Nanobody changes against a RelE/ParE family toxin

The target is a type II toxin-antitoxin system RelE/ParE family toxin from Weeksellaceae.

Target sequence: MVEKIIWTTQAKNELFDILDYWKNRNKSTIYSQKLFQLIQNQINLIILFPEIGRKTNFEDVRVKIIKEYLLFYEVKDSNLYILTIKSSKQNPNKFRIK

Starting nanobody, numbered sequentially along the chain: QVQLQESGGGLVQAGGSLTLSCAVSGLTFSRSAMGWFRQAPGKEREFVAAISSNGGKTYYTDSVKGRFTISRDNAKNTVFLQMNSLKPEDTAVYYCAARESILRGGKRVPESYAYWGQGTQVTVSS

Modelled complex:
Amino acid sequence: MVEKIIWTTQAKNELFDILDYWKNRNKSTIYSQKLFQLIQNQINLIILFPEIGRKTNFEDVRVKIIKEYLLFYEVKDSNLYILTIKSSKQNPNKFRIK
Amino acid sequence: QVQLQESGGGLVQAGGSLTLSCAVSGLTFSRSAMGWFRQAPGKEREFVAAISSNGGKTYYTDSVKGRFTISRDNAKNTVFLQMNSLKPEDTAVYYCAARESILRGGKRVPESYAYWGQGTQVTVSS
């Protein structure tokens, strides 16, 4: 049951950095806009079926792979929390998943 | 009270087609999002497809896009998965899932949990 989508400060900053990285790398917002819409579409699916993400070692925290990114989320008290977004190419030990 | 009954699974050769059905009772189907998940031996259950309660939005995992179609018939309380161009990697137990929306404080919100069927086996031989 999801009434609100709550982005942590960390996740907001990570999303902004990801979108800004691609804008600067490509000298265009085209891919950043497509990636943002893909992330939003996956969030809408998570609202319908939070179970689409894999379980992690953290209680109630799940992860969904979106392109090269890992979206960590949790449903608690009727809220969908977007906890953090990590690149799959970053050090995997920086955020525990076991 | 709530029952989800999958049917239509079976053995089919690669390149073939199957249509899965899931009949739903004990909930308000027209207010429920419906989904199909699958689990191959030794693997975690994975998402296949979902459809919103009014049928206006559909979602697919990348590996089935263009081959599978989810649909619903609210008059028959049934969700379908049309599977075309089947591949051996589509072999799995396929599960139907439902998540009903309810009114809380004048707003329609999804239930805290989903209901699941028992599953139907799909085997695709090469």
């Amino acid at each position: 049951m999801v009434e609100k989508i709550i982005w942590t400060t960390q996740a907001k900053n990570e999303l902004f950095d990801i979108l800004d990285y691609w804008k600067n790398r490509n000298k265009s917002t085209i891919y950043s806009q497509k990636l943002f819409q893909l992330i939003q579409n996956q969030i809408n699916l998570i609202i319908l079926f939070p179970e689409i993400g894999r379980k992690t070692n953290f209680e109630d925290v799940r992860v969904k792979i979106i392109k090269e990114y890992l979206l960590f989320y949790e449903v608690k008290d009727s809220n969908l929390y977007i906890l953090t977004i990590k690149s799959s190419k970053q050090n995997p030990n920086k955020f525990r998943i076991k | 009270q709530v029952q989800l009954q999958e049917s239509g699974g079976g053995l089919v050769q690669a390149g073939g087609s199957l249509t899965l059905s899931c009949a739903v009772s004990g909930l308000t189907f027209s207010r429920s999002a419906m989904g199909w998940f699958r689990q191959a031996p030794g693997k975690e259950r994975e998402f296949v497809a979902a459809i919103s309660s009014n049928g206006g939005k559909t979602y697919y995992t990348d590996s089935v896009k263009g081959r599978f179609t989810i649909s619903r018939d609210n008059a028959k309380n049934t969700v379908f998965l049309q599977m075309n161009s089947l591949k051996p990697e589509d072999t799995a137990v396929y599960y139907c899932a439902a998540r009903e929306s309810i009114l809380r404080g004048g707003k329609r919100v999804p239930e805290s949990y989903a209901y699941w069927g028992q599953g139907t086996q799909v085997t695709v031989s090469s």

All structures here are computed, and every effect on binding is a prediction drawn from them, not a measurement.

Could you check whether the binder is a stronger partner with proline in place of Tyr59 and lysine in place of Arg99?

Result: No, it is predicted to be far weaker than the parent sequence, here the starting nanobody. Tyr59 in CDR2 lies against target Asn41, Leu45 and Leu48. Arg99 in CDR3 hydrogen-bonds to the target's Leu48 backbone, touches Pro50 and forms a salt bridge with Glu51. The variant cannot be placed reliably, and either change could be responsible.

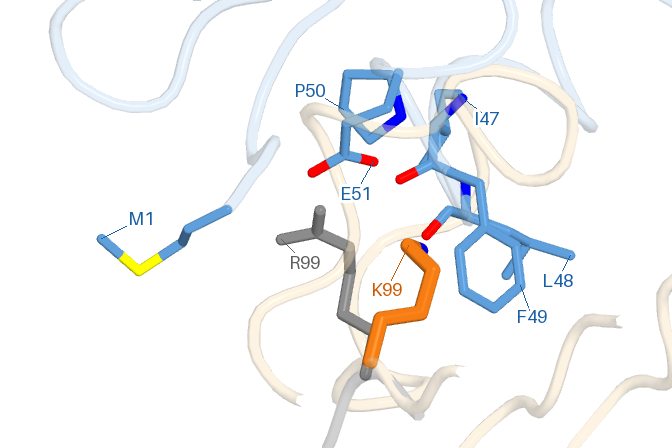
Lysine (orange) in place of Arg99 (gray), overlaid on the parent's pose near target Leu48, Pro50 and Glu51 (blue). Dashes in these pictures mark polar contacts in a single prediction; only those that persist from model to model count as bonds in the text.

If the binder had arginine in place of Lys107 and glycine in place of Glu111, would binding suffer?

Result: No, it is expected to hold steady, and the parent sequence stays. Neither original CDR3 residue has a lasting contact. Arg107 only grazes target Glu3, and Gly111 target Met1. The binder's Arg104 gains a salt bridge with Glu3, without evident benefit.

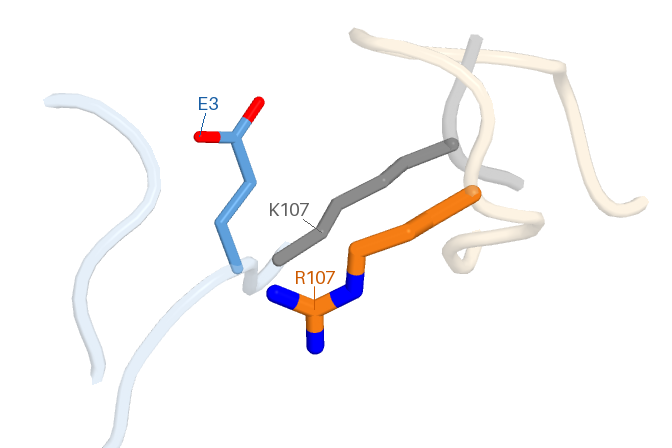
Arginine in place of Lys107, with target Glu3.

Suppose the binder had aspartate in place of Ala33 and isoleucine in place of Tyr59. What would happen?

Result: Binding would probably weaken sharply. No dependable pose emerges. Ala33 in CDR1 sits against target Leu48 and Phe49, a greasy spot likely to suit a charge poorly. Isoleucine may also lack the reach of the tyrosine ring.

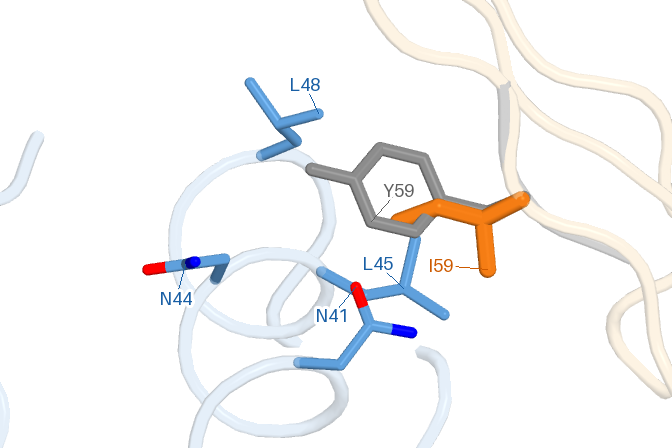
Isoleucine in place of Tyr59, overlaid on the parent's pose near target Asn41, Leu45 and Leu48.

Do serine in place of Gly35, isoleucine in place of Ala98 and leucine in place of Pro110 make a stronger partner?

Result: No, a far weaker one is predicted. The binder's Gly35 (CDR1) and Ala98 (CDR3) both brush target Phe49, while its Pro110 (CDR3) rests on target Met1. All three side chains grow, so crowding may explain why the variant finds no convincing fit.

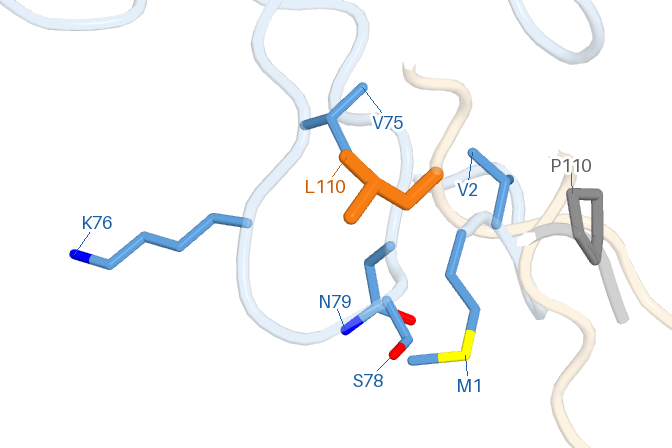
Leucine in place of Pro110, overlaid on the parent's pose near target Met1 and Val2.

With tyrosine in place of Gly35, lysine in place of Arg99 and methionine in place of Ala114, would binding suffer?

Result: Yes, severely, by prediction. The binder's placement becomes uncertain. Lysine keeps the charge of Arg99 but lacks its broad guanidinium group, which may be needed to engage the target's Leu48 backbone and Glu51 together. Tyrosine adds bulk near target Phe49, and the effect at Ala114, a CDR3 residue skimming target Glu51, cannot be separated out.

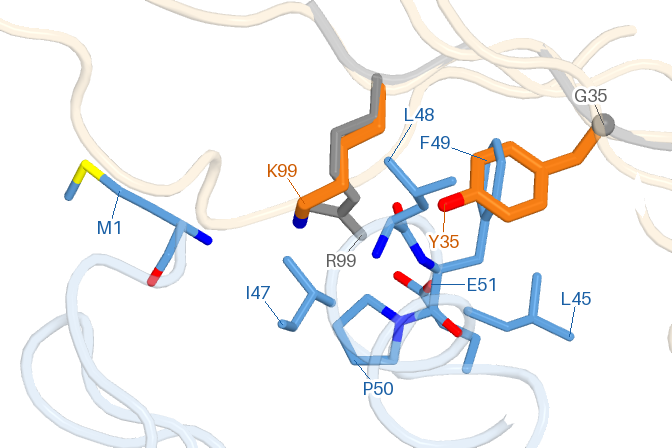
Lysine in place of Arg99 and tyrosine in place of Gly35, overlaid on the parent's pose near target Leu48, Phe49 and Glu51.

Suppose tyrosine in place of Gly35 came with serine in place of Glu111. How would binding respond?

Result: It would probably weaken. Even with the binder's Arg99 intact, no trustworthy pose appears. Since its Glu111 has no stable contact to lose, a large ring crowding target Phe49 is the likelier cause.

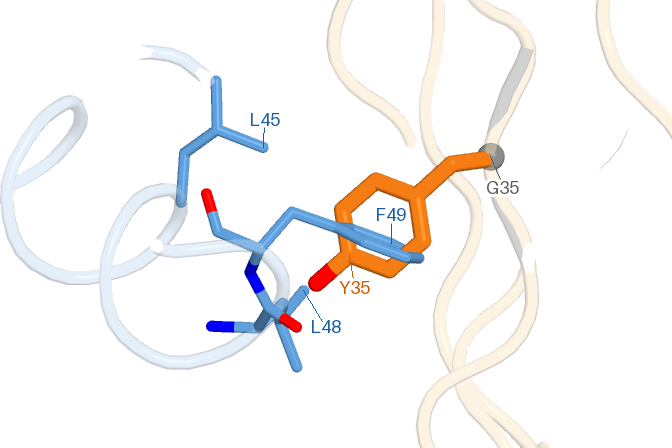
Tyrosine in place of Gly35, overlaid on the parent's pose near target Leu45, Leu48 and Phe49.

Could you check whether isoleucine in place of Asn54, glycine in place of Glu111 and glutamate in place of Tyr113 give the target a stronger partner?

Result: Yes, a stronger partner is predicted, and this variant becomes the parent sequence. Binder positions 54 (CDR2) and 113 (CDR3) make no lasting contact before or after, and Gly111 just brushes target Met1. Elsewhere, the binder's Lys57 gains a hydrogen bond to target Asn41, while its framework Glu44 loses a salt bridge with target Arg54. These contacts do not clearly explain the gain.

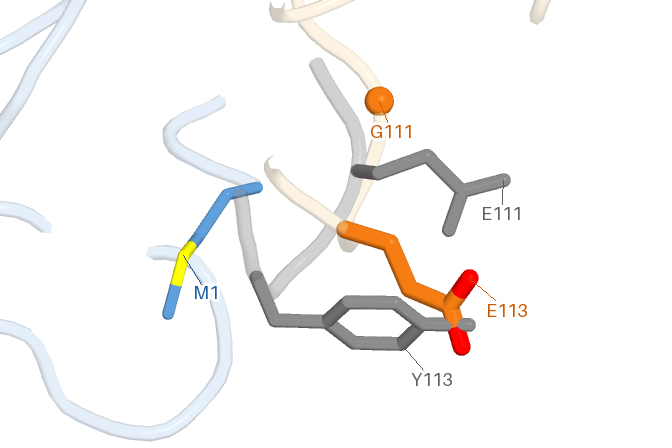
Glycine in place of Glu111 and glutamate in place of Tyr113, with target Met1.

If the binder had arginine in place of Ser52 and arginine in place of Tyr59, would binding suffer?

Result: Yes, a steep decline is expected. The variant has no reliable pose. Ser52 in CDR2 lightly touches target Leu48, which Tyr59 also covers, and long, charged side chains are plausibly a poor match for this nonpolar stretch of helix.

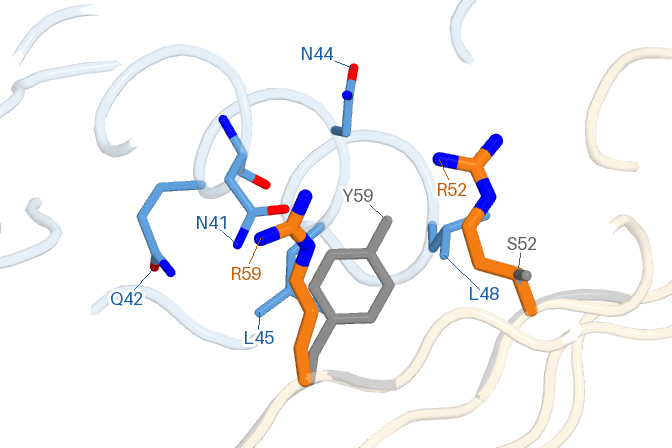
Arginines in place of Tyr59 and Ser52, overlaid on the parent's pose near target Asn41, Leu45 and Leu48.

Suppose aspartate in place of Ala50, lysine in place of Arg99 and glycine in place of Pro110 were introduced. What would happen?

Result: Binding would probably weaken greatly. The binder cannot be positioned with confidence. Its Ala50 in CDR2 meets target Phe49, where burying a carboxylate should be costly. Arg99 is again replaced, and glycine may loosen the loop where Pro110 skims target Met1, Val2 and Ile47.

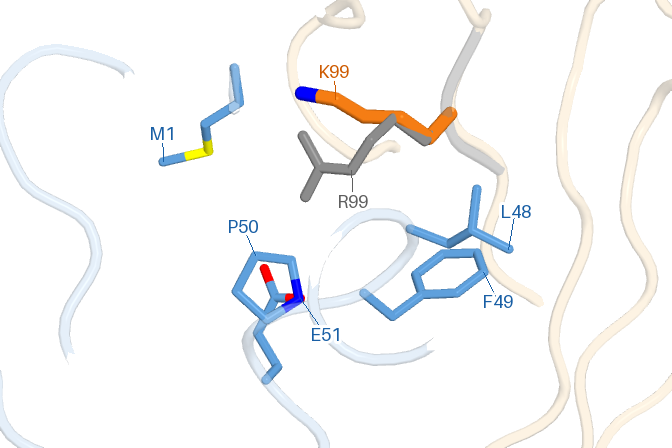
Lysine in place of Arg99, overlaid on the parent's pose near target Leu48 and Glu51.

Is the binder a stronger partner with leucine in place of Ser52 and threonine in place of Pro110?

Result: No, it is modelled as weaker. Leu52 presses on target Leu48 and Thr110 on target Met1, both closer than before. However, the binder's Tyr59 loses Leu48, and its Arg99 settles against Leu48 but gives up the salt bridge with target Glu51. The new packing seems to displace more useful contacts.

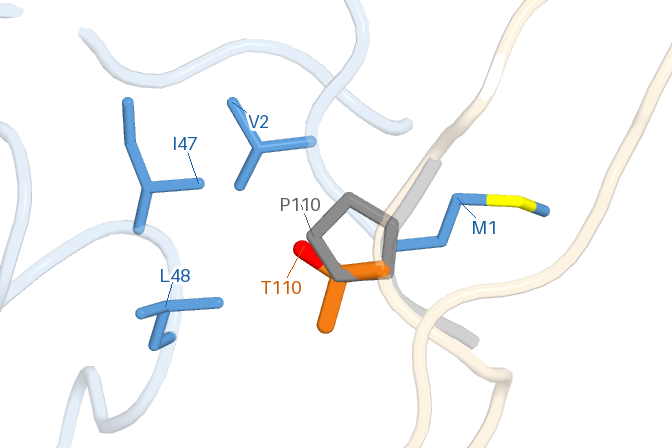
Threonine in place of Pro110, with target Met1, Val2, Ile47 and Leu48.

With tyrosine in place of Ala50, tyrosine in place of Arg99 and asparagine in place of Arg104, would binding suffer?

Result: Yes, heavily, according to the prediction. No credible pose remains. The changes remove the charges that pair binder Arg99 with target Glu51 and, in this parent, CDR3's Arg104 with target Glu3. A ring at binder position 50 may also collide with target Phe49.

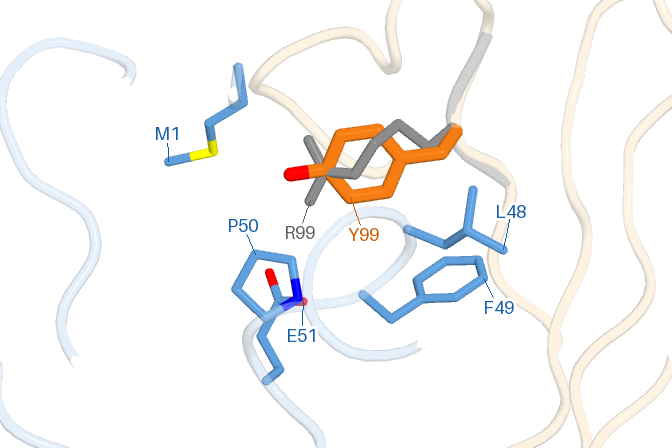
Tyrosine in place of Arg99, overlaid on the parent's pose near target Leu48, Phe49 and Glu51.

Suppose the binder had aspartate in place of Ser52 and leucine in place of Ala114. How would it bind?

Result: Binding would likely improve, and both changes join the parent sequence. Asp52 lies more firmly against target Leu48 than serine does. Leu114 reaches target Phe49 and Glu51, plausibly filling space that alanine leaves open. The binder's Ile102 also gains target Met1, and its Pro110 closes on target Ile47. Neither change can be credited alone.

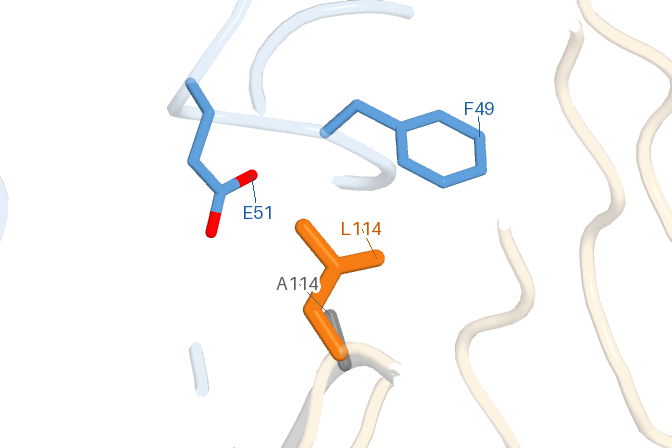
Leucine in place of Ala114, with target Phe49 and Glu51.

Could you check whether tryptophan in place of Ser53 and tryptophan in place of Arg108 make a stronger partner?

Result: Yes, they are predicted to, and both are carried forward. Ser53 in CDR2 has no stable contact, whereas Trp53 lays its broad ring on target Leu48 as the binder's Asp52 eases away. Position 108 in CDR3 stays clear of the target, but the binder's Val109 now meets target Met1 and its Pro110 meets Leu48. Fuller cover of Leu48 is a plausible reason, though the tryptophans are only tested together.

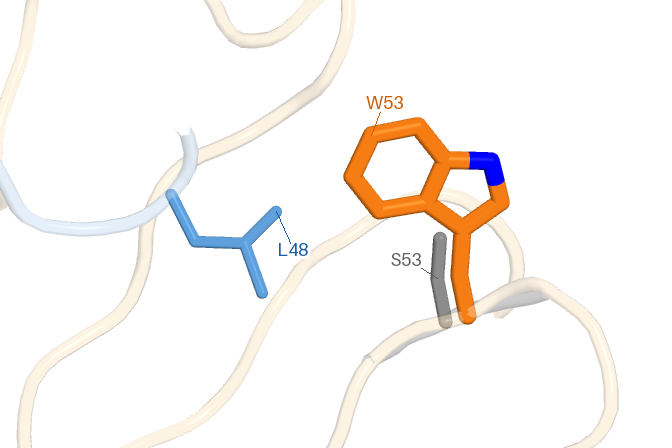
Tryptophan in place of Ser53, with target Leu48.

If phenylalanine in place of Val109 and threonine in place of Gly111 were introduced, would binding suffer?

Result: Yes, it is expected to. Phe109 keeps valine's contact with target Met1 and adds target Glu3, while Thr111, like glycine, only brushes Met1. The binder's Ile102 loses Met1, suggesting that extra bulk unsettles CDR3 around the target's N-terminus.

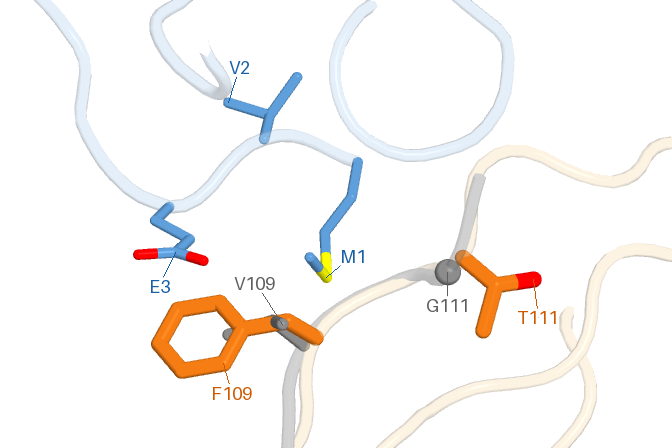
Phenylalanine in place of Val109 and threonine in place of Gly111, with target Met1, Val2 and Glu3.

Suppose the binder had glycine in place of Arg99 and phenylalanine in place of Pro110. What would happen?

Result: Binding would probably weaken drastically. The variant's position on the target is unresolved. Glycine has no side chain to reach the target's Leu48 backbone or Glu51, and phenylalanine may fit poorly where the compact proline nestles against target Ile47 and Leu48.

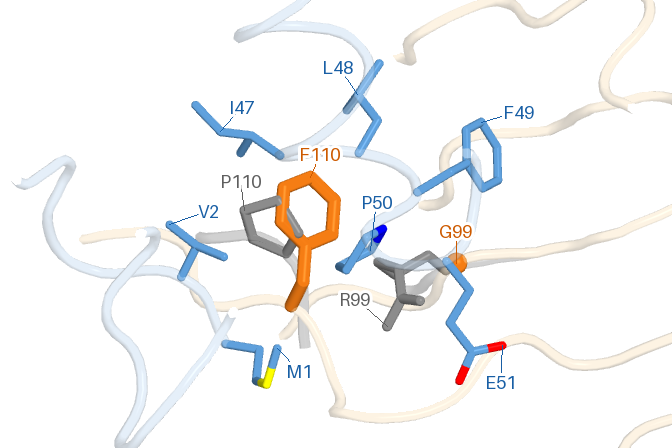
Phenylalanine in place of Pro110 and glycine in place of Arg99, with target Ile47, Leu48 and Glu51.

Do phenylalanine in place of Tyr59 and phenylalanine in place of Arg99 give the target a stronger partner?

Result: No, a much weaker one is predicted. Again no dependable pose emerges. Binder position 59 loses only a hydroxyl beside target Asn41, Leu45 and Leu48. Position 99 loses the charge and hydrogen-bond donors that serve target Glu51 and the Leu48 backbone, making it the stronger suspect.

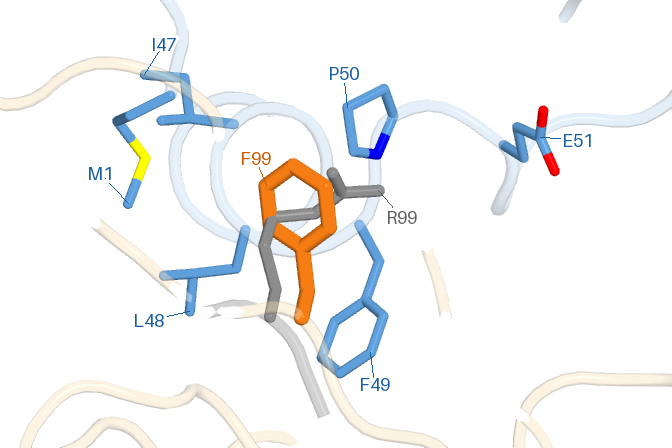
Phenylalanine in place of Arg99, with target Leu48, Phe49 and Glu51.

With asparagine in place of Asp52, tryptophan in place of Tyr59 and leucine in place of Pro110, would binding suffer?

Result: Yes, it is predicted to. Trp59 keeps tyrosine's contacts, adds target Asn44 and hydrogen-bonds to target Asn41, including its backbone. Asn52 still grazes target Leu48, and Leu110 retains target Ile47 and Leu48. Yet the binder's Trp53 loses Leu48 and its Ile102 loses target Met1, which may outweigh the local gains.

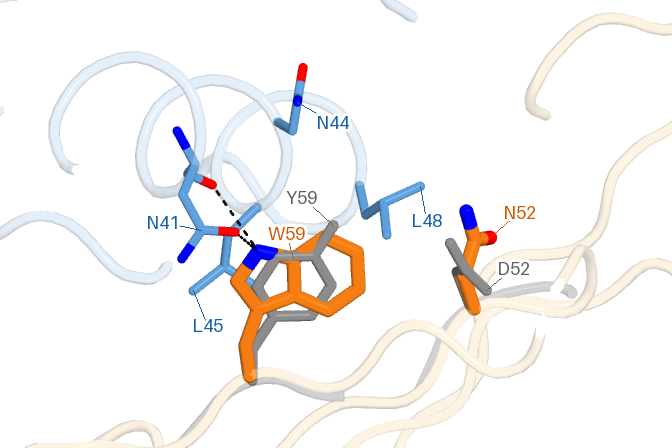
Tryptophan in place of Tyr59 and asparagine in place of Asp52, with target Asn41, Asn44, Leu45 and Leu48.

Suppose valine in place of Gly35, isoleucine in place of Ala50 and methionine in place of Arg104 were introduced. How would binding respond?

Result: It would probably weaken a great deal. The binder cannot be placed reliably. Its Gly35 and Ala50 both face target Phe49, and branched side chains may overfill that space even though they are nonpolar. Replacing Arg104, now resting on target Met1, could also contribute.

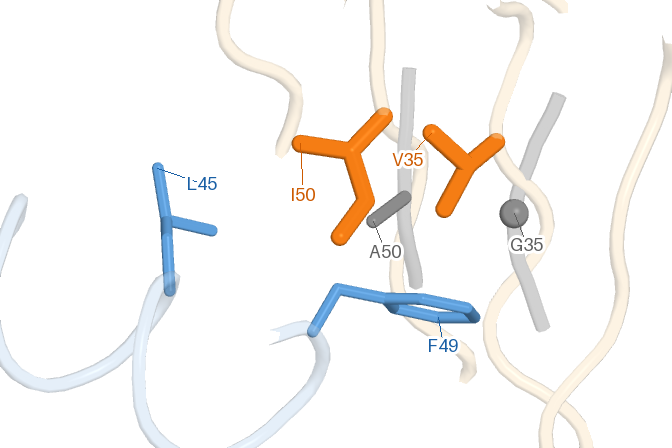
Isoleucine in place of Ala50 and valine in place of Gly35, with target Leu45 and Phe49.

The best design overall carries Asp52, Trp53, Ile54, Trp108, Gly111, Glu113 and Leu114. It has a confidently modelled interface and is predicted to bind far better than the starting nanobody.

Final sequence: QVQLQESGGGLVQAGGSLTLSCAVSGLTFSRSAMGWFRQAPGKEREFVAAIDWIGGKTYYTDSVKGRFTISRDNAKNTVFLQMNSLKPEDTAVYYCAARESILRGGKWVPGSELYWGQGTQVTVSS

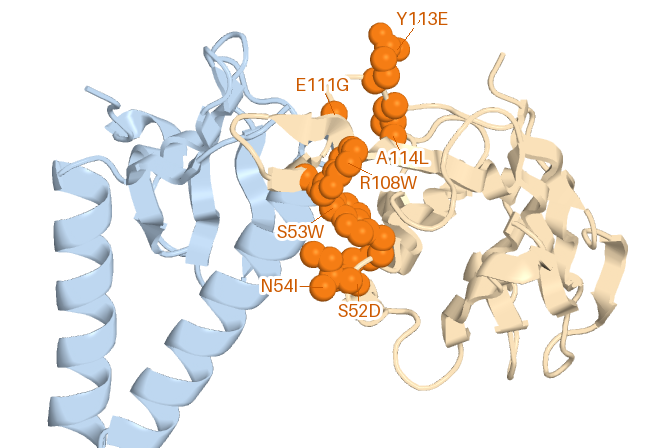
The final complex, with the target pale blue, the binder pale orange and side chains that differ from the start as orange spheres.

The predictions favor a binder that covers the target's nonpolar patch of Leu45, Ile47, Leu48, Phe49 and Ile52. Small binder residues, Ala33, Gly35 and Ala50, appear to leave room for target Phe49, with framework Phe37 and CDR3's Leu114 alongside it. The binder's Phe47 covers target Leu45 and Ile52, its aromatic Trp53 and Tyr59 lie on Leu48, and its compact Pro110 fits against Ile47 and Leu48.

At the edges, they favor arginine at binder position 99 for the target's Leu48 backbone and Glu51, Lys57 as a hydrogen-bond partner for target Asn41, and Ile102, Arg104 and Val109 gathered around target Met1.

They disfavor bulk or charge at the small positions facing target Phe49, replacing the binder's Arg99, Tyr59 or Pro110, and adding contacts that dislodge neighboring ones. Because every variant combines changes, these preferences are inferences from recurring patterns.